# Varying an antibody against an ASCH domain-containing protein

The target was an ASCH domain-containing protein from candidate-phyla bacteria: MIHELKLQPAPFNAITAGTKGIECRLYDEKRQQIQLGDTLIFKRNPELEQTISAEVIGLLRYPTFSALFADFSPQMFGGESVEALEKLIYSFYSKEDEAKFGVLGIRIRLVD

The starting antibody Fv had a heavy chain (HC) and a light chain (LC), each numbered sequentially: VH: QVQLVQSGAEVKKPGASVKVSCKASGYKIEDAPINWVRQAPGQGLEWMGWINAAKGLTDYAQKVQGRVTMTADTSTSTAYMDLRSLRSDDTAVYYCARKIGPGSGSGMAVWGQGTTVTVSS VL: DIVMTQTPLSLSVTPGQPASISCKSSQSVLEIFDFKYFYWYLQKPGQPPQLLIYEISNRFSGVPDRFSGSGSGTDFTLKISRVEAEDVGIYYCMQKYLTTFTFGQGTKVEIK

Predicted complex (target, then binder):
Amino acid sequence: MIHELKLQPAPFNAITAGTKGIECRLYDEKRQQIQLGDTLIFKRNPELEQTISAEVIGLLRYPTFSALFADFSPQMFGGESVEALEKLIYSFYSKEDEAKFGVLGIRIRLVD
Amino acid sequence: QVQLVQSGAEVKKPGASVKVSCKASGYKIEDAPINWVRQAPGQGLEWMGWINAAKGLTDYAQKVQGRVTMTADTSTSTAYMDLRSLRSDDTAVYYCARKIGPGSGSGMAVWGQGTTVTVSS
Amino acid sequence: DIVMTQTPLSLSVTPGQPASISCKSSQSVLEIFDFKYFYWYLQKPGQPPQLLIYEISNRFSGVPDRFSGSGSGTDFTLKISRVEAEDVGIYYCMQKYLTTFTFGQGTKVEIK
């Protein structure tokens, strides 16, 4: 199955460079449909013209984004530090969101 | 029902500080970020920053960076905005606001009643 | 910095007639985590702002269907199909870009 995700330039470029290996999201109903072997298509904000295809090679369940970020280097998420990752992600998601859905780390491998 | 109730009006002199409170009921203050927005007399809305009390994270608008501190007391379910080195152009109504419910995208759906801060010599 | 420019800055409308407000942003609205972070608010006289439209075109709970939002990229429009007396106030567009928020300068709507 194919899933489409939009990324900011920095995390998008980090996937291209091979340094970002995990994408993270709330484990909401849409993310619950992602299975191992599925294809992710990343589109680069804001034009959404550049794309990258990747295969889902791992699905990691966590109670919070902070717990996920603690288990890997920040560069695996395309970030410079845990502090920077948390500031960005928690500007979008709340404690209520994490309590309702939990968090999914999606391990990826570029498809070429 | 989620409500945000703010502290009363303040009159301050230039160079002083003001600390406005925002008490949440129906939910805990740490359940979602609290935004602070101000409105000078006859002017538009200006976002000042947000605090995520659960994570101890803040972000501030460039214009007030260095003069503002946003904090929270989870035991009283109250957020605070402390603005220092007050100037006459800080005269405004100050609002707190947050999203409603789980999920993203509702923006600032719940607003406090506003706190008038007057800075005059 | 992001600049949100509303036009007109004020308008007077005969009751029952349509109204249209434009908002132009210096920065394209991003689609991040499946949401488009563009909003419309109404501030009635003597009241705090109230959310009208979220995600460009979705009416918030309790908002009458005479309000509609549209747009993409940098250009957005709020329409009121038939202006009523209770619609008097100042309308603001707003964008969330990454961790920050920016309001338009406001459009005053009056009944003539």

All structures and binding outcomes here were predicted by computation, and none was measured.

## Polar contacts in the binding loops

The first trial made LC D34->S in the starting design, which served as the template, or running best. The aspartate formed salt bridges with target K30 and R31, although it also lay near the target's negative D28. The mutation was predicted to be harmful and was dropped. The variant could not be placed reliably on the target, but the salt bridges probably outweighed any repulsion from D28.

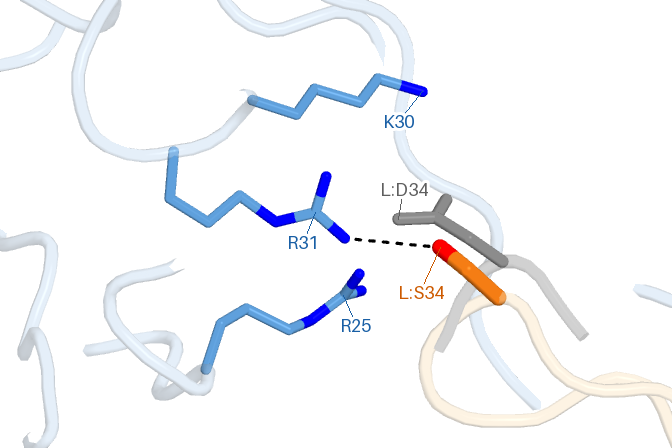
LC D34->S, with the old side chain in gray, the new one in orange and target R25, K30 and R31 in blue. In every panel, a dashed line is a polar contact in that particular model; the text counts only contacts that most of the models share.

LC K96->I replaced a CDR-L3 lysine that rested against target F92 and hydrogen-bonded to both the backbone and side chain of S91. The prediction was that this would be very harmful, so lysine stayed. No dependable pose emerged, perhaps because isoleucine's side chain can supply neither hydrogen bond.

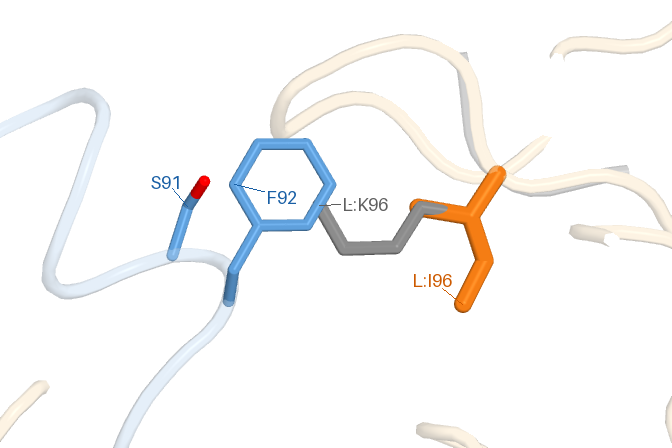
LC K96->I, laid onto the template's pose beside target S91 and F92.

In CDR-H3, HC G103->R changed a glycine whose backbone hydrogen-bonded to target D97. It was predicted to be very harmful and was rejected. The variant's placement was uncertain. Although arginine could in principle pair with D97, the loop may have needed glycine's small size or flexibility.

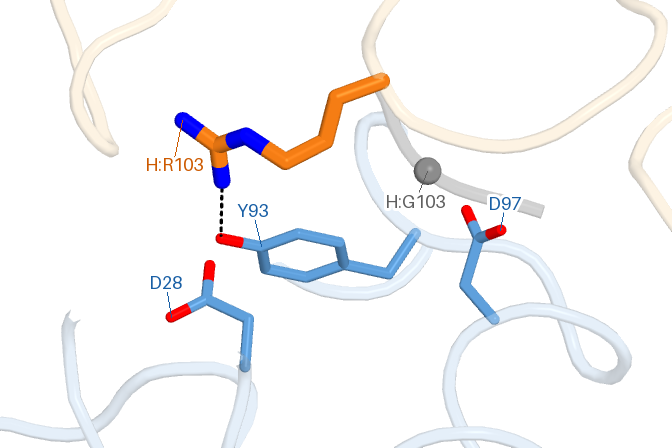
HC G103->R with target D28, Y93 and D97.

## Around the target's E86–E98 stretch

HC P33->I altered a CDR-H1 proline that only grazed target Y90 and S94. Predicted to be very helpful, it became part of the template. Isoleucine packed against target S91, Y93 and S94, while HC N52 gained hydrogen bonds to the backbone of Y90 and Y93. HC P102 also reached target F101, and HC D31 lost a like-charge encounter with target E96, though some CDR-H1 packing disappeared. The larger hydrophobic side chain probably filled spare room and let neighboring loops settle.

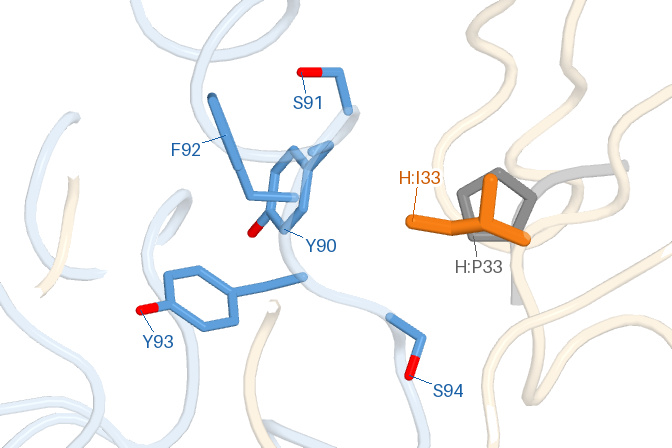
HC P33->I against target Y90 through S94.

Next, LC T99->D replaced a CDR-L3 threonine lying against target L88 and S91. The change was predicted to be harmless but offered no gain, so the template kept threonine. Aspartate only skimmed target K87, L88 and S91, while HC W50 gained packing with K87 and Y90, possibly offsetting the loss.

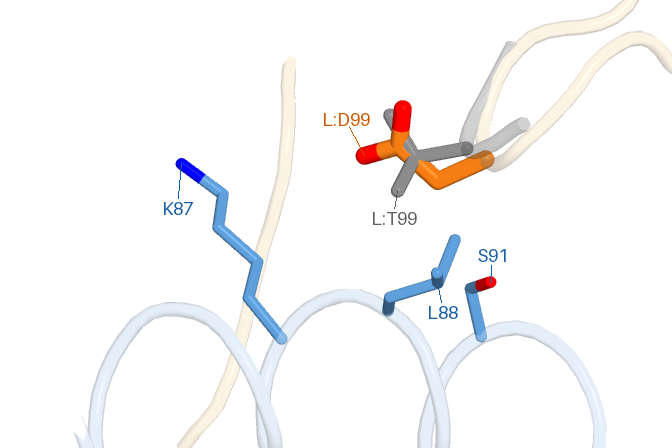
LC T99->D near target K87, L88 and S91.

LC F33->P removed a CDR-L1 ring nestled among target R25, I89, F92 and Y93. This was predicted to be harmful and was discarded. Proline retained only R25 and Y93, and neighboring LC I32 lost target F92. The ring's reach into this largely hydrophobic patch likely mattered, and proline may also have distorted the loop.

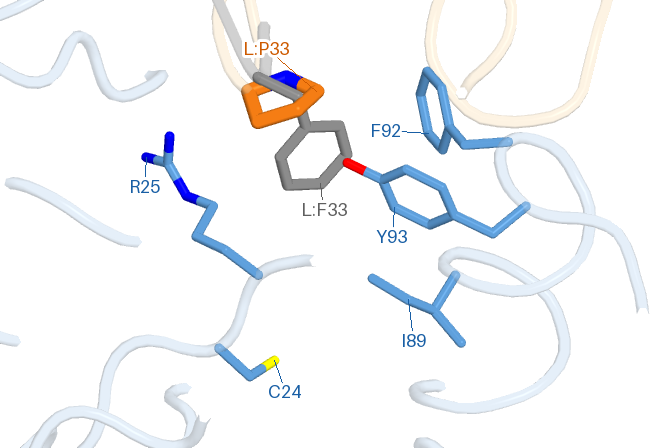
LC F33->P among target R25, I89, F92 and Y93.

HC K55->I exchanged a CDR-H2 lysine that lay along target Y90 and formed a salt bridge with E98. The predicted effect was very harmful, leaving the template unchanged. Isoleucine still touched Y90, but the salt bridge vanished, as did a backbone hydrogen bond between HC D31 and target E96. Hydrophobic contact alone apparently could not replace the charge pair.

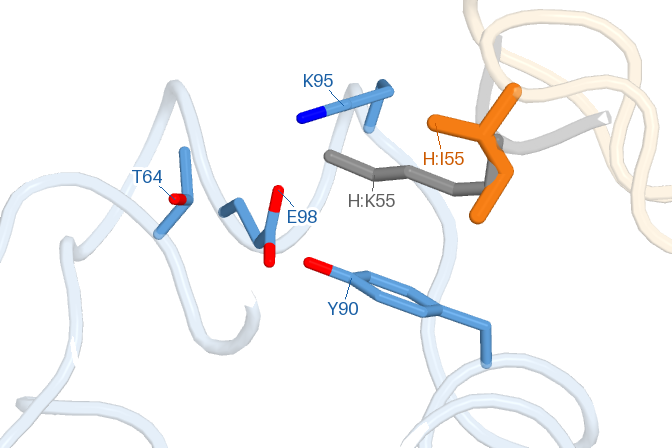
HC K55->I with target Y90, K95 and E98.

Farther along that loop, HC T58->E changed a threonine in marginal contact with target K87. It was predicted to be neutral and was not kept. Glutamate remained just as peripheral and formed no salt bridge, suggesting that an opposite charge nearby is of little use without suitable geometry.

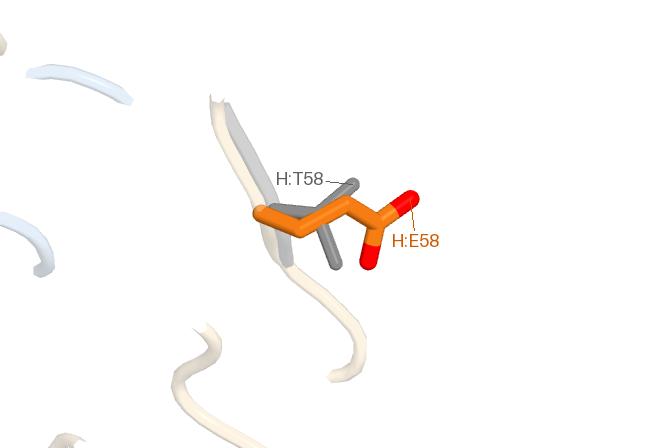
HC T58->E, with no target residue close enough to draw.

## CDR-L1 and CDR-H1

LC V29->L enlarged a residue that had no stable target contact. The mutation was predicted to be helpful and joined HC P33->I in the template. Leucine only brushed target N45 and P46. Elsewhere, HC P102 traded target F101 for E96, and HC S104 and LC D34 lost some packing. These contacts did not clearly explain the gain.

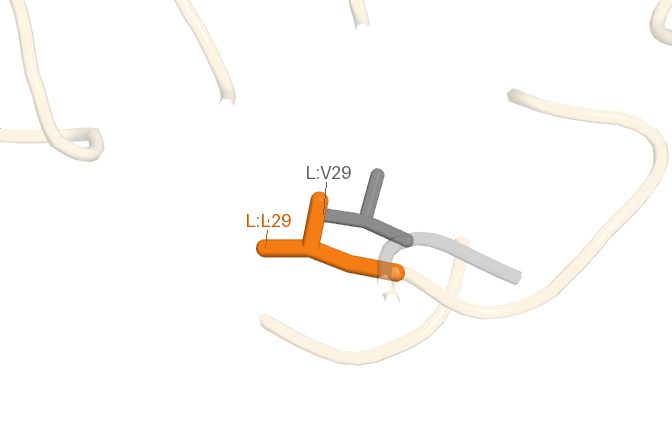
LC V29->L, with no target residue within drawing range.

HC I29->V shortened a side chain that made no consistent contact with the target. This was predicted to be harmless, without benefit, and was left out. Valine likewise stayed off the target, which probably explained the tolerance, although HC P102 shifted back to target F101.

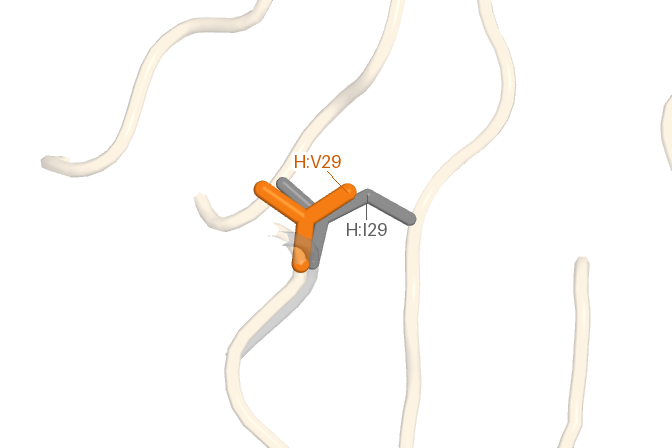
HC I29->V, with no target residue near enough to show.

LC D34->G revisited the aspartate, which now touched target L5, hydrogen-bonded to the K6 backbone and formed salt bridges with R25 and R31. Glycine was predicted to be harmful, so aspartate remained. The variant kept only faint contact with the two arginines, and losing this polar network was the likely cost.

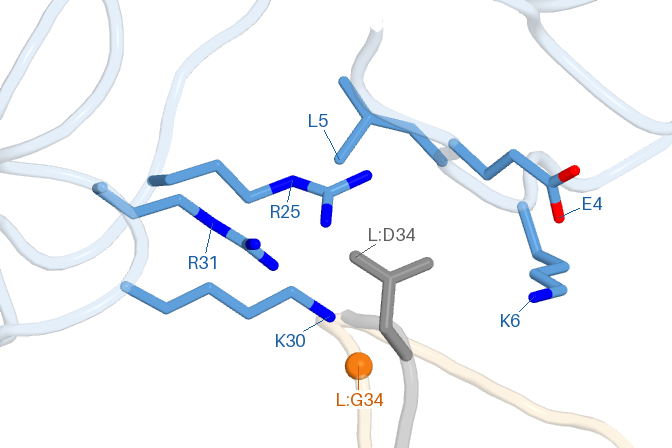
LC D34->G with target L5, K6, R25 and R31.

LC Y37->S replaced a tyrosine that leaned against target F92. It was predicted to be helpful and entered the template. Serine hardly reached F92, but HC P102 moved from target E96 and K100 to pack against L26, Y93 and D97, while HC G103 lost its hydrogen bond to D97. Removing the bulky ring may have given CDR-H3 room to fit better.

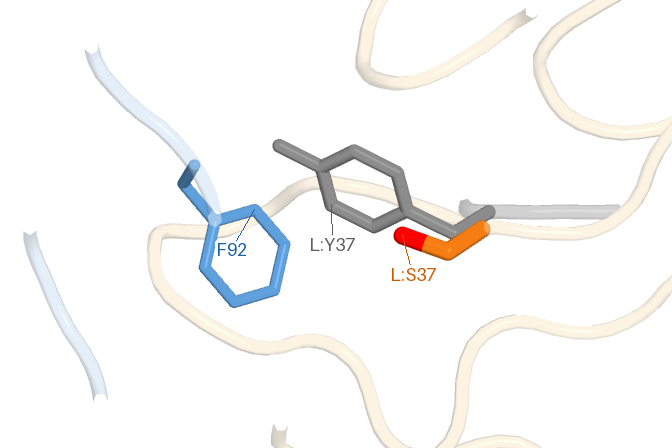
LC Y37->S beside target F92.

LC D34->K reversed the charge of the aspartate, which still engaged target R25, R31 and the K6 backbone. The reversal was predicted to be very harmful and was set aside. Lysine formed a salt bridge with target D28 but brought positive charge close to R31. Together with serine and glycine, this suggested that removing the acid was costly and that repulsion added to the cost.

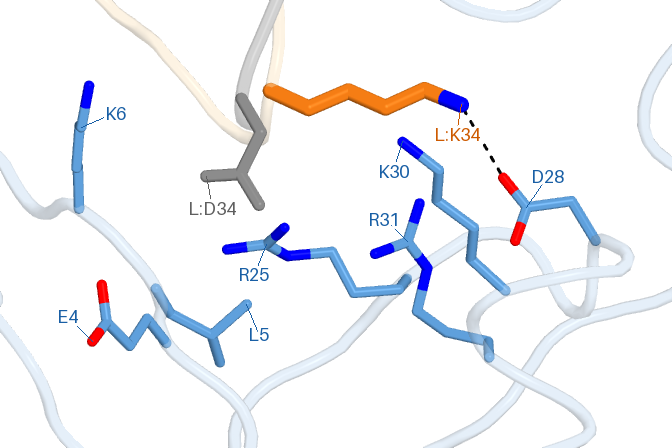
LC D34->K among target K6, R25, D28 and R31.

## Near target Q8, N45 and D97

In CDR-L3, LC L98->F enlarged a leucine that lightly touched target Q8, L88, S91 and F92. The predicted effect was neutral, and leucine stayed. Phenylalanine packed against Q8 and L88, but LC L30 lost target N45 and LC F33 lost target Y93, so gains and losses may have canceled.

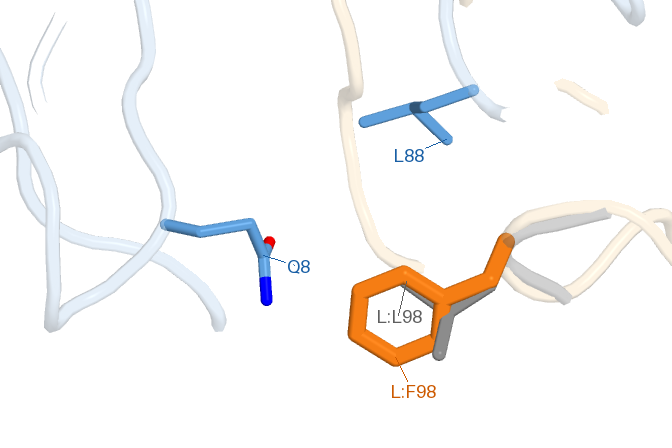
LC L98->F with target Q8 and L88.

LC L30->K introduced a charge where a CDR-L1 leucine sat against target N45 and P46. It was predicted to be very harmful and was not adopted. Lysine found no lasting contact, and the antibody shifted, separating HC L57 from target E86 and HC P102 from target Y93 and D97. Despite new contacts elsewhere in the shifted pose, leucine's packing seemed important for holding a favorable orientation.

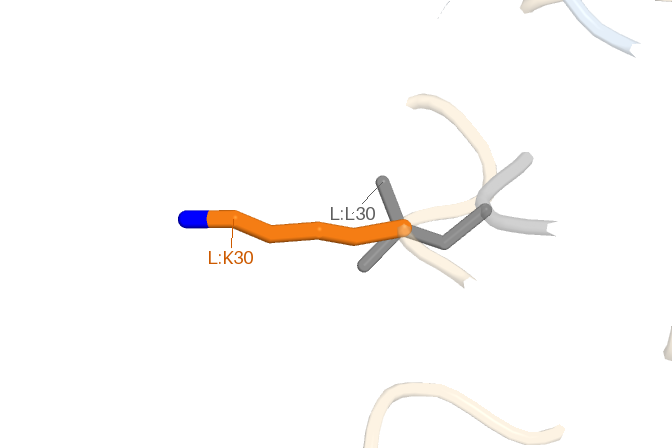
LC L30->K, with the template laid onto the new pose and no target residue close enough to draw.

HC G101->R replaced a CDR-H3 glycine that scarcely touched target D97. Predicted to be harmless but no improvement, it was not carried forward. Arginine made no stable target contact, although neighboring HC P102 changed partners. The long side chain may simply have pointed into solvent.

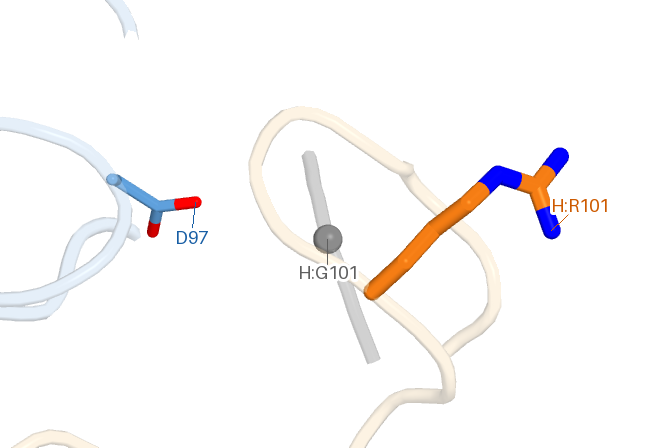
HC G101->R near target D97.

## What the target wants from a binder

The best design carried HC P33->I + LC V29->L + LC Y37->S, a combination predicted to be very helpful relative to the start: VH: QVQLVQSGAEVKKPGASVKVSCKASGYKIEDAIINWVRQAPGQGLEWMGWINAAKGLTDYAQKVQGRVTMTADTSTSTAYMDLRSLRSDDTAVYYCARKIGPGSGSGMAVWGQGTTVTVSS VL: DIVMTQTPLSLSVTPGQPASISCKSSQSLLEIFDFKSFYWYLQKPGQPPQLLIYEISNRFSGVPDRFSGSGSGTDFTLKISRVEAEDVGIYYCMQKYLTTFTFGQGTKVEIK

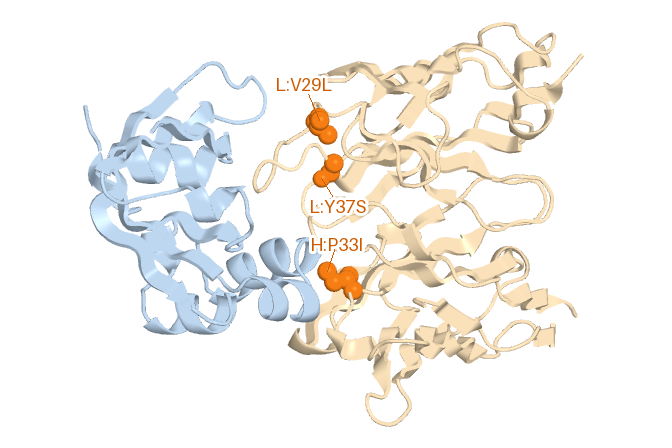
The final complex, with the target in pale blue, the antibody in pale orange and the side chains that differ from the start as orange spheres.

The predictions favored hydrophobic side chains against the target's L88–S94 stretch, particularly isoleucine at HC 33 and phenylalanine at LC 33, plus leucine at LC 30 against target N45 and P46. They also favored specific polar partners: aspartate at LC 34 for target R25 and R31, lysine at HC 55 for target E98, and lysine at LC 96 for hydrogen bonds to target S91. Leucine at LC 29 and a small serine at LC 37 were preferred despite little direct contact, possibly because they helped the loops fit.

The predictions argued against removing those polar partners, or placing lysine at LC 30 or LC 34, proline at LC 33 or arginine at HC 103. Charges at HC 58, HC 101 and LC 99 that formed no salt bridge were tolerated, as was extra bulk at LC 98, but none improved predicted binding.